# Side-chain chemistry at an antibody interface with a SPOR domain-containing protein

The site on this bacterial SPOR domain-containing protein poses a mixed chemical problem. Its helices set hydrophobic side chains among charges of both signs, while a glycine-rich loop offers little but backbone. An antibody Fv must cover the nonpolar surface without leaving polar groups unpartnered. All structures and outcomes described here are computed predictions, judged at the interface, and none has been measured.

Target sequence: MPDAVKSRYVIQLERPGERVDMEFVRALLGGTGVELDAEYGPVPVNPGLGRFVVRGFASPEARALAERIPGIKFFADARQQPVD

Starting Fv: VH: QVQLTESGPGLVAPSQSLSITCTVSGFSLSSYFLHWVRQPPGKGLEWLVVILQNGAAIYNSALKSRLSISKDNSKSQVFLKMNSLQTDDTAMYYCARQFPTFYWGQGTTLTVSS VL: DIELTQSPATLSVTPGDSVSLSCRASQSVSDDLHWYQQKSHESPRLLIKYAKTRESGIPSRFSGSGSGTDFTLSINSVETEDFGMYFCQQILKFPLTFGGGTKLEIK

Backbone model:
């Protein structure tokens, strides 16, 4: 299974009407292979829209799978670019 | 109150196809993942497939050639089909909601026997 | 696929004993591991989520520990209602997989 190369991302989720805590985010991303930073977030960006961010590591395969989940967007972590 | 109820044919001959239905209440299929898991008599649990909120599916690769899943959000139903049944497909079949963890149905027994 | 190996397969004990059940993953699952109890003719019942967090309504005699590849479910002072099957499940990566189970039975 190819998860040898992982990059760090800021992961935005938008889930209106949901109580968004880390347990919720872990369940939402469960099975994708995304490894969440348990020490970060979820940080509210716009709680009225249900928009929060977390951070995590993902291979290209894990990212592609996670992005199939409605409301999930990945952004490069500008301070923590992928390690070579 | 969250409920999941599986229904299926009970007994099927080898080489035939299975169609089983999970009917849900107390939540919307547009908001939650739904999984199928089976358990042969006296054995462990085997995950089969998940259908995501938008209808996309992720299959257990060992069974992918024989499985298909679909849903009808307006009827609150998820449908599992499995082709080319053999006697070792005999099992209890469960549907389960994920969010935050699995909430399981009561299961429906499938027996594959001539 | 991530294989989960549970041991022992069967554990025979007297009520009041304390026991530990093992689940070992073929690769790291971080703490994305759940423990279930299953009694005859019933659906699995969630006991411990994310390796260590007890589900609401689960007695405090159940506890979970471990991370990565080695996980333990502990039952302090087994009660007669605790006899049955116990399964672990990883939820890090599809396909989701379960351990083969440990049968806890009365001696």
């Amino acid at each position: 299974m190819p998860d040898a190369v992982k990059s760090r991302y800021v992961i935005q989720l938008e889930r209106p009407g949901e109580r968004v805590d880390m347990e919720f985010v872990r369940a939402l991303l469960g099975g994708t292979g995304v490894e969440l930073d348990a020490e970060y977030g979820p940080v509210p960006v716009n709680p009225g829209l249900g928009r929060f961010v977390v951070r995590g590591f993902a291979s290209p395969e894990a990212r592609a799978l996670a992005e199939r989940i409605p409301g999930i967007k990945f952004f490069a972590d500008a301070r923590q670019q992928p390690v070579d | 109150q969250v409920q999941l109820t599986e229904s299926g044919p009970g007994l099927v001959a080898p080489s035939q196809s299975l169609s089983i239905t999970c009917t849900v209440s107390g939540f919307s299929l547009s908001s939650y993942f739904l999984h199928w898991v089976r358990q042969p008599p006296g054995k462990g649990l085997e995950w089969l497939v998940v259908i995501l909120q938008n209808g996309a599916a992720i299959y257990n690769s060992a069974l992918k050639s024989r499985l298909s899943i679909s849903k009808d959000n307006s009827k609150s139903q998820v449908f599992l089909k499995m082709n080319s049944l053999q006697t070792d497909d005999t099992a209890m079949y469960y549907c389960a909601r994920q969010f935050p963890t699995f909430y399981w149905g009561q299961g429906t027994t499938l027996t594959v026997s001539s | 696929d991530i294989e989960l190996t549970q041991s022992p397969a069967t554990l025979s004990v007297t009520p009041g004993d304390s026991v530990s059940l093992s689940c070992r993953a073929s690769q790291s699952v971080s703490d994305d591991l759940h423990w279930y109890q299953q009694k005859s003719h019933e659906s699995p019942r969630l006991l411990i989520k994310y390796a260590k967090t007890r589900e609401s309504g689960i007695p405090s005699r159940f506890s979970g520990s471990g991370s990565g590849t080695d996980f333990t479910l502990s039952i302090n002072s087994v009660e007669t209602e605790d006899f049955g099957m116990y399964f672990c499940q990883q939820i890090l990566k599809f396909p989701l997989t379960f351990g083969g189970g440990t049968k806890l039975e009365i001696k």

Binder residues are labelled HC (heavy chain) or LC (light chain), and unlabelled residues belong to the target. Numbering is sequential along each chain rather than following an antibody scheme.

In the starting model, HC CDR-H3 lies against the helix bearing Glu23, Phe24, Ala27 and Leu28, and CDR-H2 meets Leu65 and Pro70. The LC pairs charges with Glu23 and Arg26 and hydrogen-bonds to the backbone from Gly31 to Gly33. Each candidate is made from, and compared with, the best design so far, called the incumbent.

## 1. HC Asn54

Leucine in place of HC Asn54 is expected to reduce affinity. The asparagine, in CDR-H2, packs against Pro70, whereas the leucine variant cannot be placed reliably on the target. With Arg68 nearby, the position may suit a polar group better than a hydrocarbon.

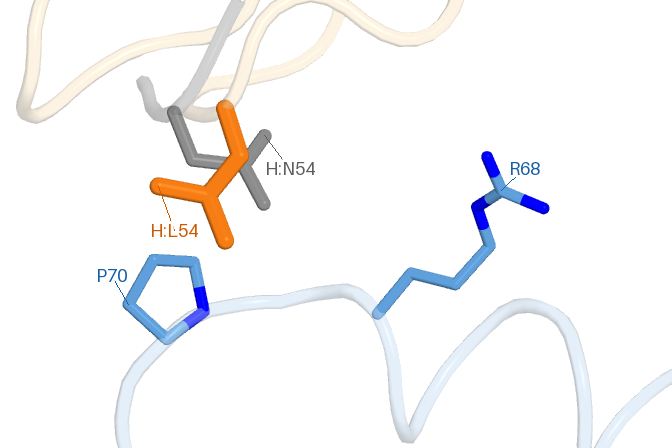
Leucine in place of HC Asn54 near Arg68 and Pro70, with the old side chain gray, the new one orange and target residues blue. These views use one predicted model apiece and draw its polar contacts as dashes; the text counts only contacts that most of the models share.

## 2. HC Ala56 and LC Leu92

Tyrosine in place of HC Ala56, together with valine in place of LC Leu92, is computed to be unfavorable. The alanine only grazes Arg68, while the leucine, in CDR-L3, packs on Gly33 and bonds through its backbone to Gly31, Thr32 and Gly33. No dependable complex emerges, so either added bulk or altered loop packing could be responsible.

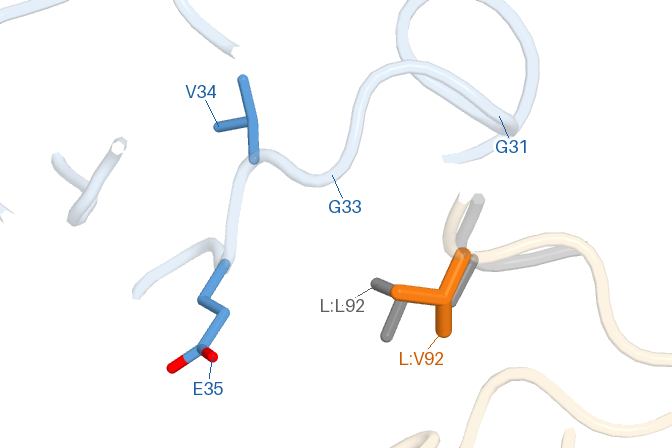
Valine in place of LC Leu92, beside Gly31, Gly33, Val34 and Glu35.

## 3. HC Gln53 and LC Tyr50

With methionine in place of HC Gln53 and lysine in place of LC Tyr50, affinity is expected to fall. The original residues rest on Pro70 and Arg26, respectively, and the new binding mode is uncertain. Lysine could repel Arg26, although the edits cannot be separated.

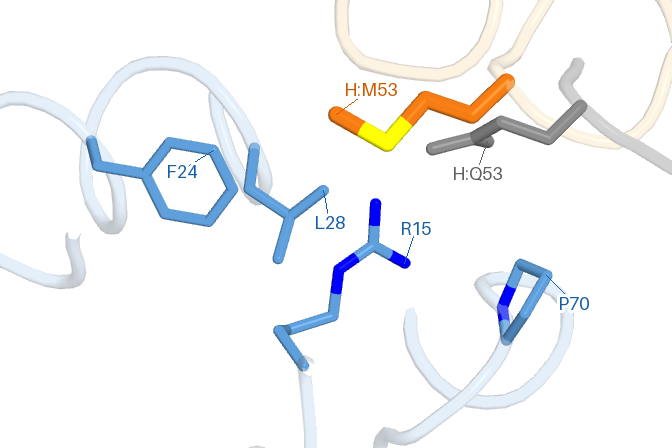
Methionine in place of HC Gln53, with Arg15, Phe24, Leu28 and Pro70.

## 4. HC Asn54

Valine in place of HC Asn54 is expected to reduce affinity. The model again finds no convincing arrangement to replace the one with asparagine against Pro70. Since two differently shaped hydrophobic residues fare alike, lost polarity is a plausible common cause.

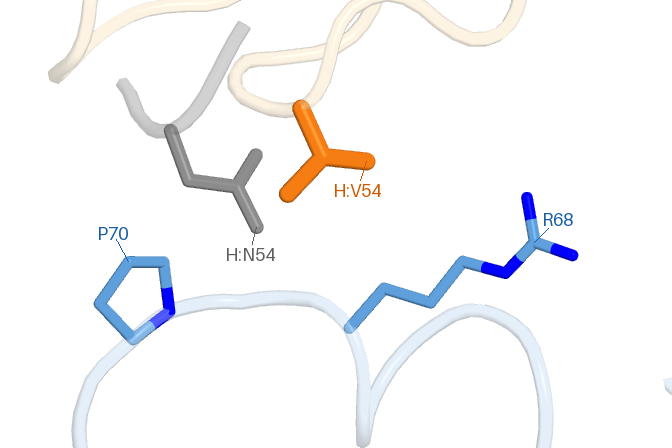
Valine in place of HC Asn54, near Arg68 and Pro70.

## 5. HC Asn54 and HC Phe99

Aspartate in place of HC Asn54, combined with tyrosine in place of HC Phe99, is expected to enhance affinity. The aspartate trades packing on Pro70 for a salt bridge with Arg68. The tyrosine, in CDR-H3, keeps the ring's contacts with Phe24 and Ala27 but not Leu28, and LC Lys49 stops packing on Glu23. The new charge pair is an attractive explanation, though neither edit is isolated. Both pass into the new incumbent.

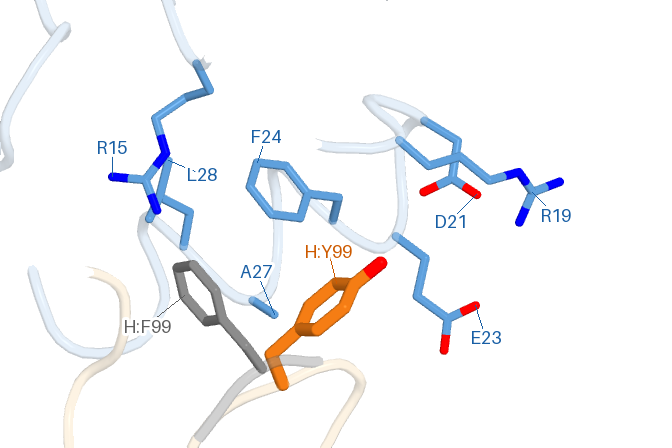
Tyrosine in place of HC Phe99, among residues including Glu23, Phe24, Ala27 and Leu28.

## 6. LC Tyr50

Glutamate in place of LC Tyr50 is computed to be strongly unfavorable. The tyrosine, in CDR-L2, packs against Arg26, and without it the complex is poorly defined. Although glutamate complements arginine in charge, it lacks the broad aromatic face that this contact appears to need.

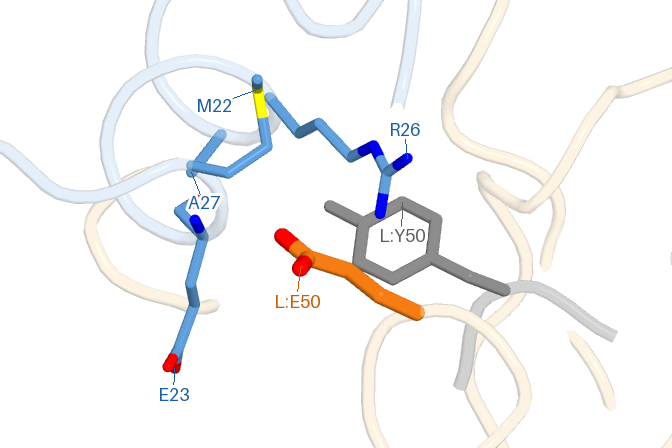
Glutamate in place of LC Tyr50, facing Met22, Glu23, Arg26 and Ala27.

## 7. HC Leu52 and HC Ile58

Affinity is expected to decline with valine in place of HC Leu52 and proline in place of HC Ile58. The leucine brushes Arg68 and the isoleucine packs on Leu65, but neither replacement holds a lasting contact. HC Pro100 also leaves Glu23. HC Ala56 gains packing on Arg68 and LC Tyr50 bonds to the Ala27 backbone, apparently too little to offset the shorter reach of CDR-H2.

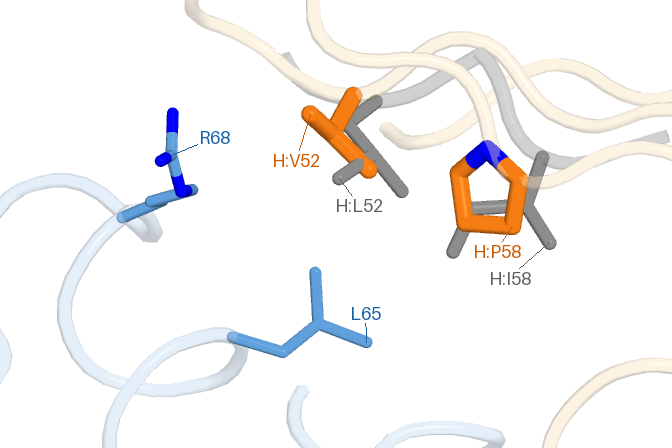
Valine in place of HC Leu52 and proline in place of HC Ile58, near Leu65 and Arg68.

## 8. LC Lys49 and LC Tyr50

Glutamate in place of LC Lys49 and methionine in place of LC Tyr50 are together expected to reduce affinity sharply. The framework lysine forms a salt bridge with Glu23, and the tyrosine covers Arg26. The candidate has no trustworthy docked structure, plausibly because it sets like charges together while also removing the ring.

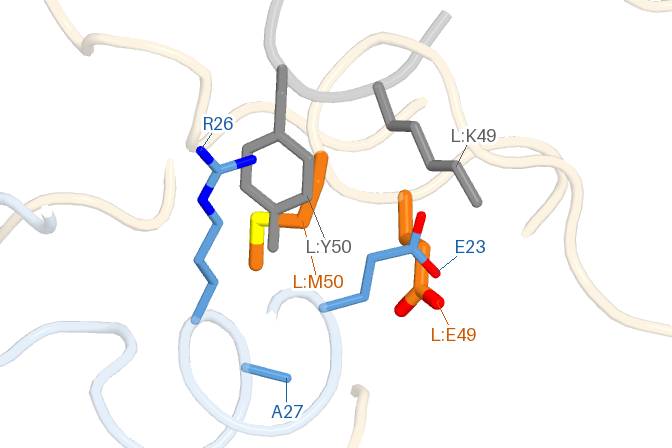
Glutamate in place of LC Lys49 and methionine in place of LC Tyr50, opposite Glu23, Arg26 and Ala27.

## 9. HC Phe33 and HC Gln53

Lysine in place of HC Phe33, with glutamate in place of HC Gln53, is expected to enhance affinity greatly. In CDR-H1, the phenylalanine's packing on Ile69 gives way to marginal lysine contacts with Leu28 and Ile69. The glutamate extends the glutamine's packing on Pro70 to include Ile69.

Elsewhere, HC Tyr32 gains a hydrogen bond to Glu18, HC Tyr99 reaches Leu28, and LC Lys49 again packs on Glu23, while HC Pro100 loses its packing there. Neither new charge forms a salt bridge with the target, so the gain may reflect a wider resettling of the interface. This candidate becomes the incumbent.

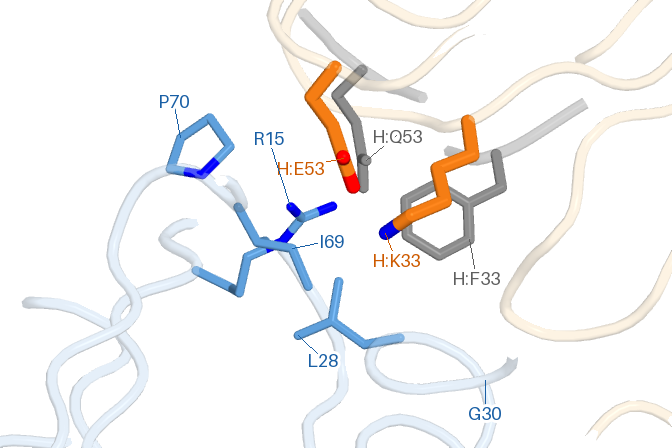
Lysine in place of HC Phe33 and glutamate in place of HC Gln53, with Arg15, Leu28, Gly30, Ile69 and Pro70.

## 10. HC Glu53 and HC Ala56

The pairing of valine in place of HC Glu53 and tryptophan in place of HC Ala56 is computed to be unfavorable. Valine keeps Pro70 but loses Ile69, and tryptophan packs on Arg68, which alanine scarcely reaches. HC Lys33 gains a hydrogen bond to the Leu28 backbone. However, HC Tyr32 loses its bond to Glu18, and HC Gln98 its bonds to the Ala27 and Gly30 backbone, suggesting that the new packing displaces useful polar contacts.

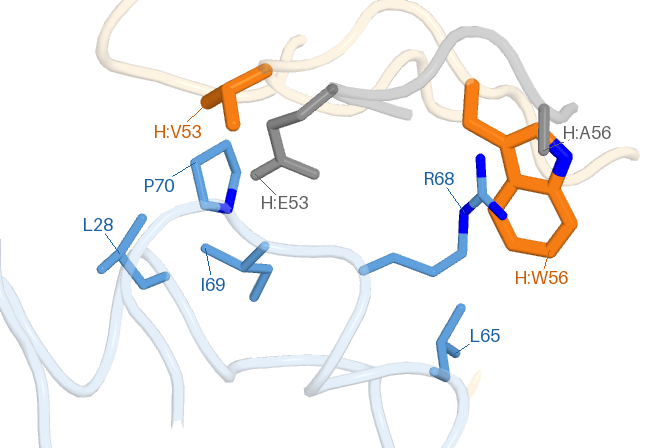
Valine in place of HC Glu53 and tryptophan in place of HC Ala56, near Leu65, Arg68, Ile69 and Pro70.

## 11. LC Asp31 and LC Phe94

Serine in place of LC Asp31, alongside tyrosine in place of LC Phe94, is expected to reduce affinity. The aspartate, in CDR-L1, now only skirts Arg26, and serine makes no persistent contact. Tyrosine preserves the packing and backbone bond with Gly31 and adds a hydrogen bond to the Gly30 backbone, while HC Lys33 bonds to Leu28. These contacts do not explain the decline, though a lost longer-range attraction to Arg26 might.

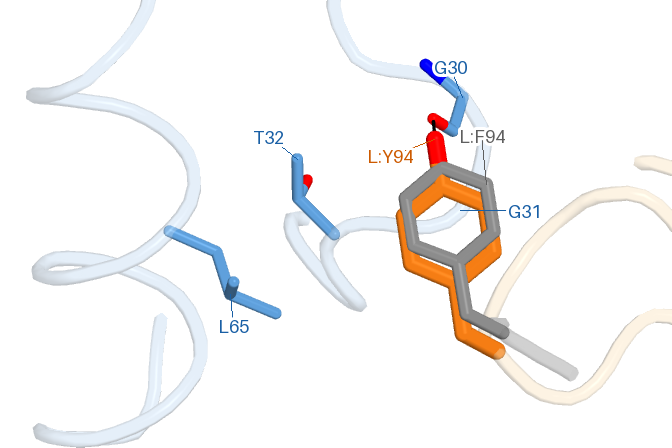
Tyrosine in place of LC Phe94, beside Gly30, Gly31, Thr32 and Leu65.

## 12. HC Tyr99 and LC Leu92

Aspartate in place of HC Tyr99 with valine in place of LC Leu92 is computed to be highly unfavorable. Of the tyrosine's partners, Phe24, Ala27 and Leu28, aspartate retains only Ala27. Valine keeps the backbone bonds to Gly31 and Gly33 but loses the packing on Gly33. LC Tyr50 loses its bond to Ala27, although HC Lys33 gains the one to Leu28. Exchanging a ring for a charge on a hydrophobic patch is probably costly, but valine may share the blame.

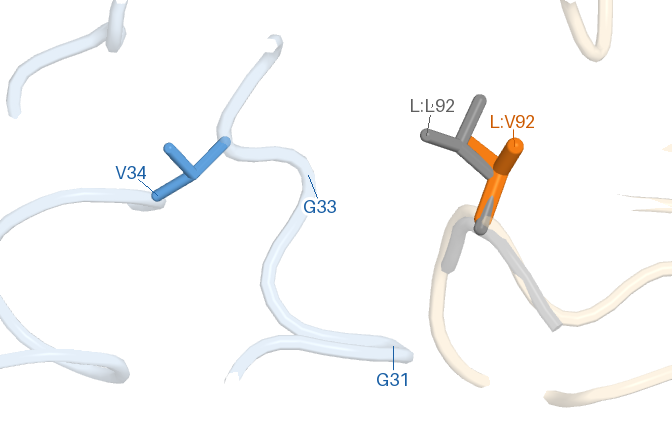
Valine in place of LC Leu92, next to Gly31, Gly33 and Val34.

## 13. HC Pro100 and LC Lys93

Phenylalanine in place of HC Pro100 and glutamine in place of LC Lys93 are expected to leave affinity about unchanged. Where proline lightly touches Phe24 and Ala27, phenylalanine packs on Arg19, Glu23 and Phe24. Glutamine, like lysine, merely grazes the glycine-rich loop. HC Lys33 bonds to Leu28, but HC Tyr99 loses Ala27 and Leu28, and LC Tyr50 loses its Ala27 bond. Gains and losses seem to cancel, and the incumbent stays.

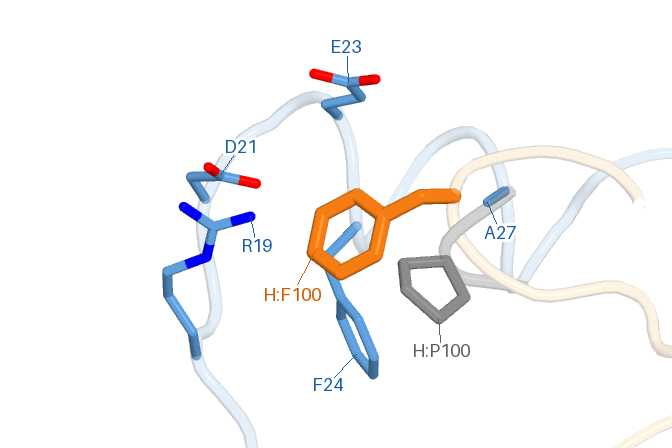
Phenylalanine in place of HC Pro100, with Arg19, Asp21, Glu23, Phe24 and Ala27.

## 14. HC Leu52 and LC Lys49

Phenylalanine in place of HC Leu52, plus asparagine in place of LC Lys49, is computed to be roughly neutral. The ring turns faint contacts with Leu65 and Arg68 into packing, while HC Lys33 settles on Ile69 and HC Ala56 on Arg68. Asparagine offers Glu23 a hydrogen bond instead of a salt bridge and packing. Better HC packing may balance a weaker LC contact, and neither edit is kept.

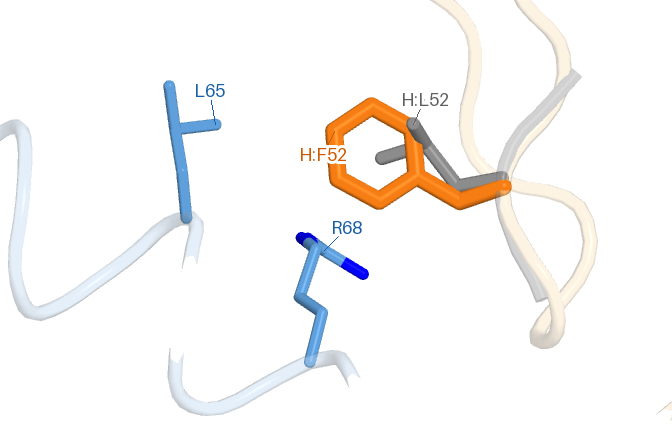
Phenylalanine in place of HC Leu52, against Leu65 and Arg68.

## 15. LC Ile91

Serine in place of LC Ile91 is expected to enhance affinity. Both residues bond to Gly31 through the CDR-L3 backbone, so the benefit is probably indirect, perhaps from relieved crowding. HC Tyr32 gains packing on Phe24 and HC Tyr99 loses Leu28. HC Lys33 bonds to the Leu28 backbone, but it also does so in unfavorable candidates, so that bond alone cannot explain the gain. The edit joins the incumbent.

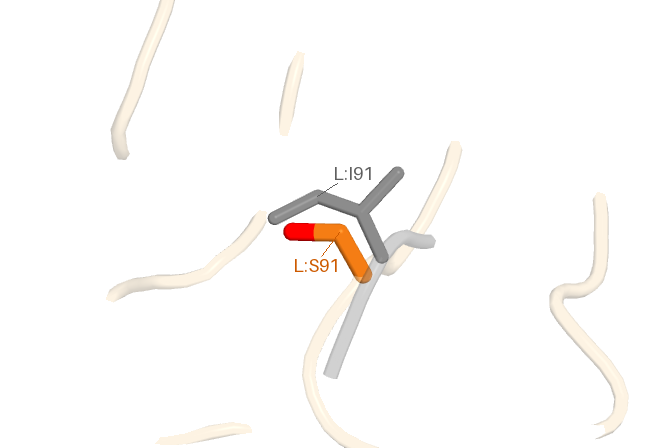
Serine in place of LC Ile91, with no target residue close enough to be drawn.

## What the target wants from a binder

The best design overall carries HC Lys33, HC Glu53, HC Asp54, HC Tyr99 and LC Ser91. Its interface is modelled with confidence, and its predicted affinity is far above that of the starting Fv.

Final Fv: VH: QVQLTESGPGLVAPSQSLSITCTVSGFSLSSYKLHWVRQPPGKGLEWLVVILEDGAAIYNSALKSRLSISKDNSKSQVFLKMNSLQTDDTAMYYCARQYPTFYWGQGTTLTVSS VL: DIELTQSPATLSVTPGDSVSLSCRASQSVSDDLHWYQQKSHESPRLLIKYAKTRESGIPSRFSGSGSGTDFTLSINSVETEDFGMYFCQQSLKFPLTFGGGTKLEIK

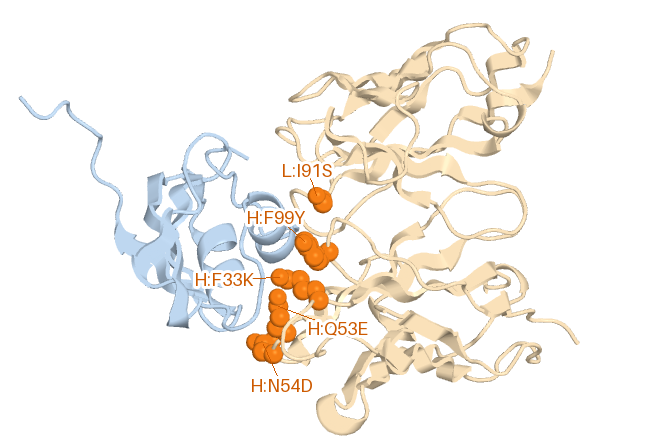
The final complex, with the target pale blue, the binder pale orange and side chains that differ from the start as orange spheres.

The predictions favor aromatic residues against the helix, with HC Tyr99 on Glu23, Phe24 and Ala27, HC Tyr32 on Phe24, and LC Tyr50 on Arg26. Complementary charges surround them: HC Asp54 meets Arg68, LC Asp31 meets Arg26, and LC Lys49 meets Glu23. HC Ile58 supplies hydrophobic cover for Leu65, and HC Glu53 reaches both Ile69 and Pro70.

The target's backbone calls for hydrogen-bond partners. HC Lys33 serves Leu28 and HC Gln98 serves Ala27 and Gly30, while LC Ser91, LC Leu92 and LC Phe94 bind the glycine-rich loop through their own backbone. At LC position 91, small, polar serine is favored over isoleucine.

The clearest edits to avoid, each tested alone, are leucine or valine at HC position 54 and glutamate at LC position 50. Paired edits argue less directly against any other loss of the LC Tyr50 or HC Tyr99 ring, charge reversal at LC Lys49, shortening of LC Leu92 or the CDR-H2 contact residues, and large aromatics at HC position 56. Added contacts alone do not ensure higher predicted affinity, particularly when they displace existing hydrogen bonds.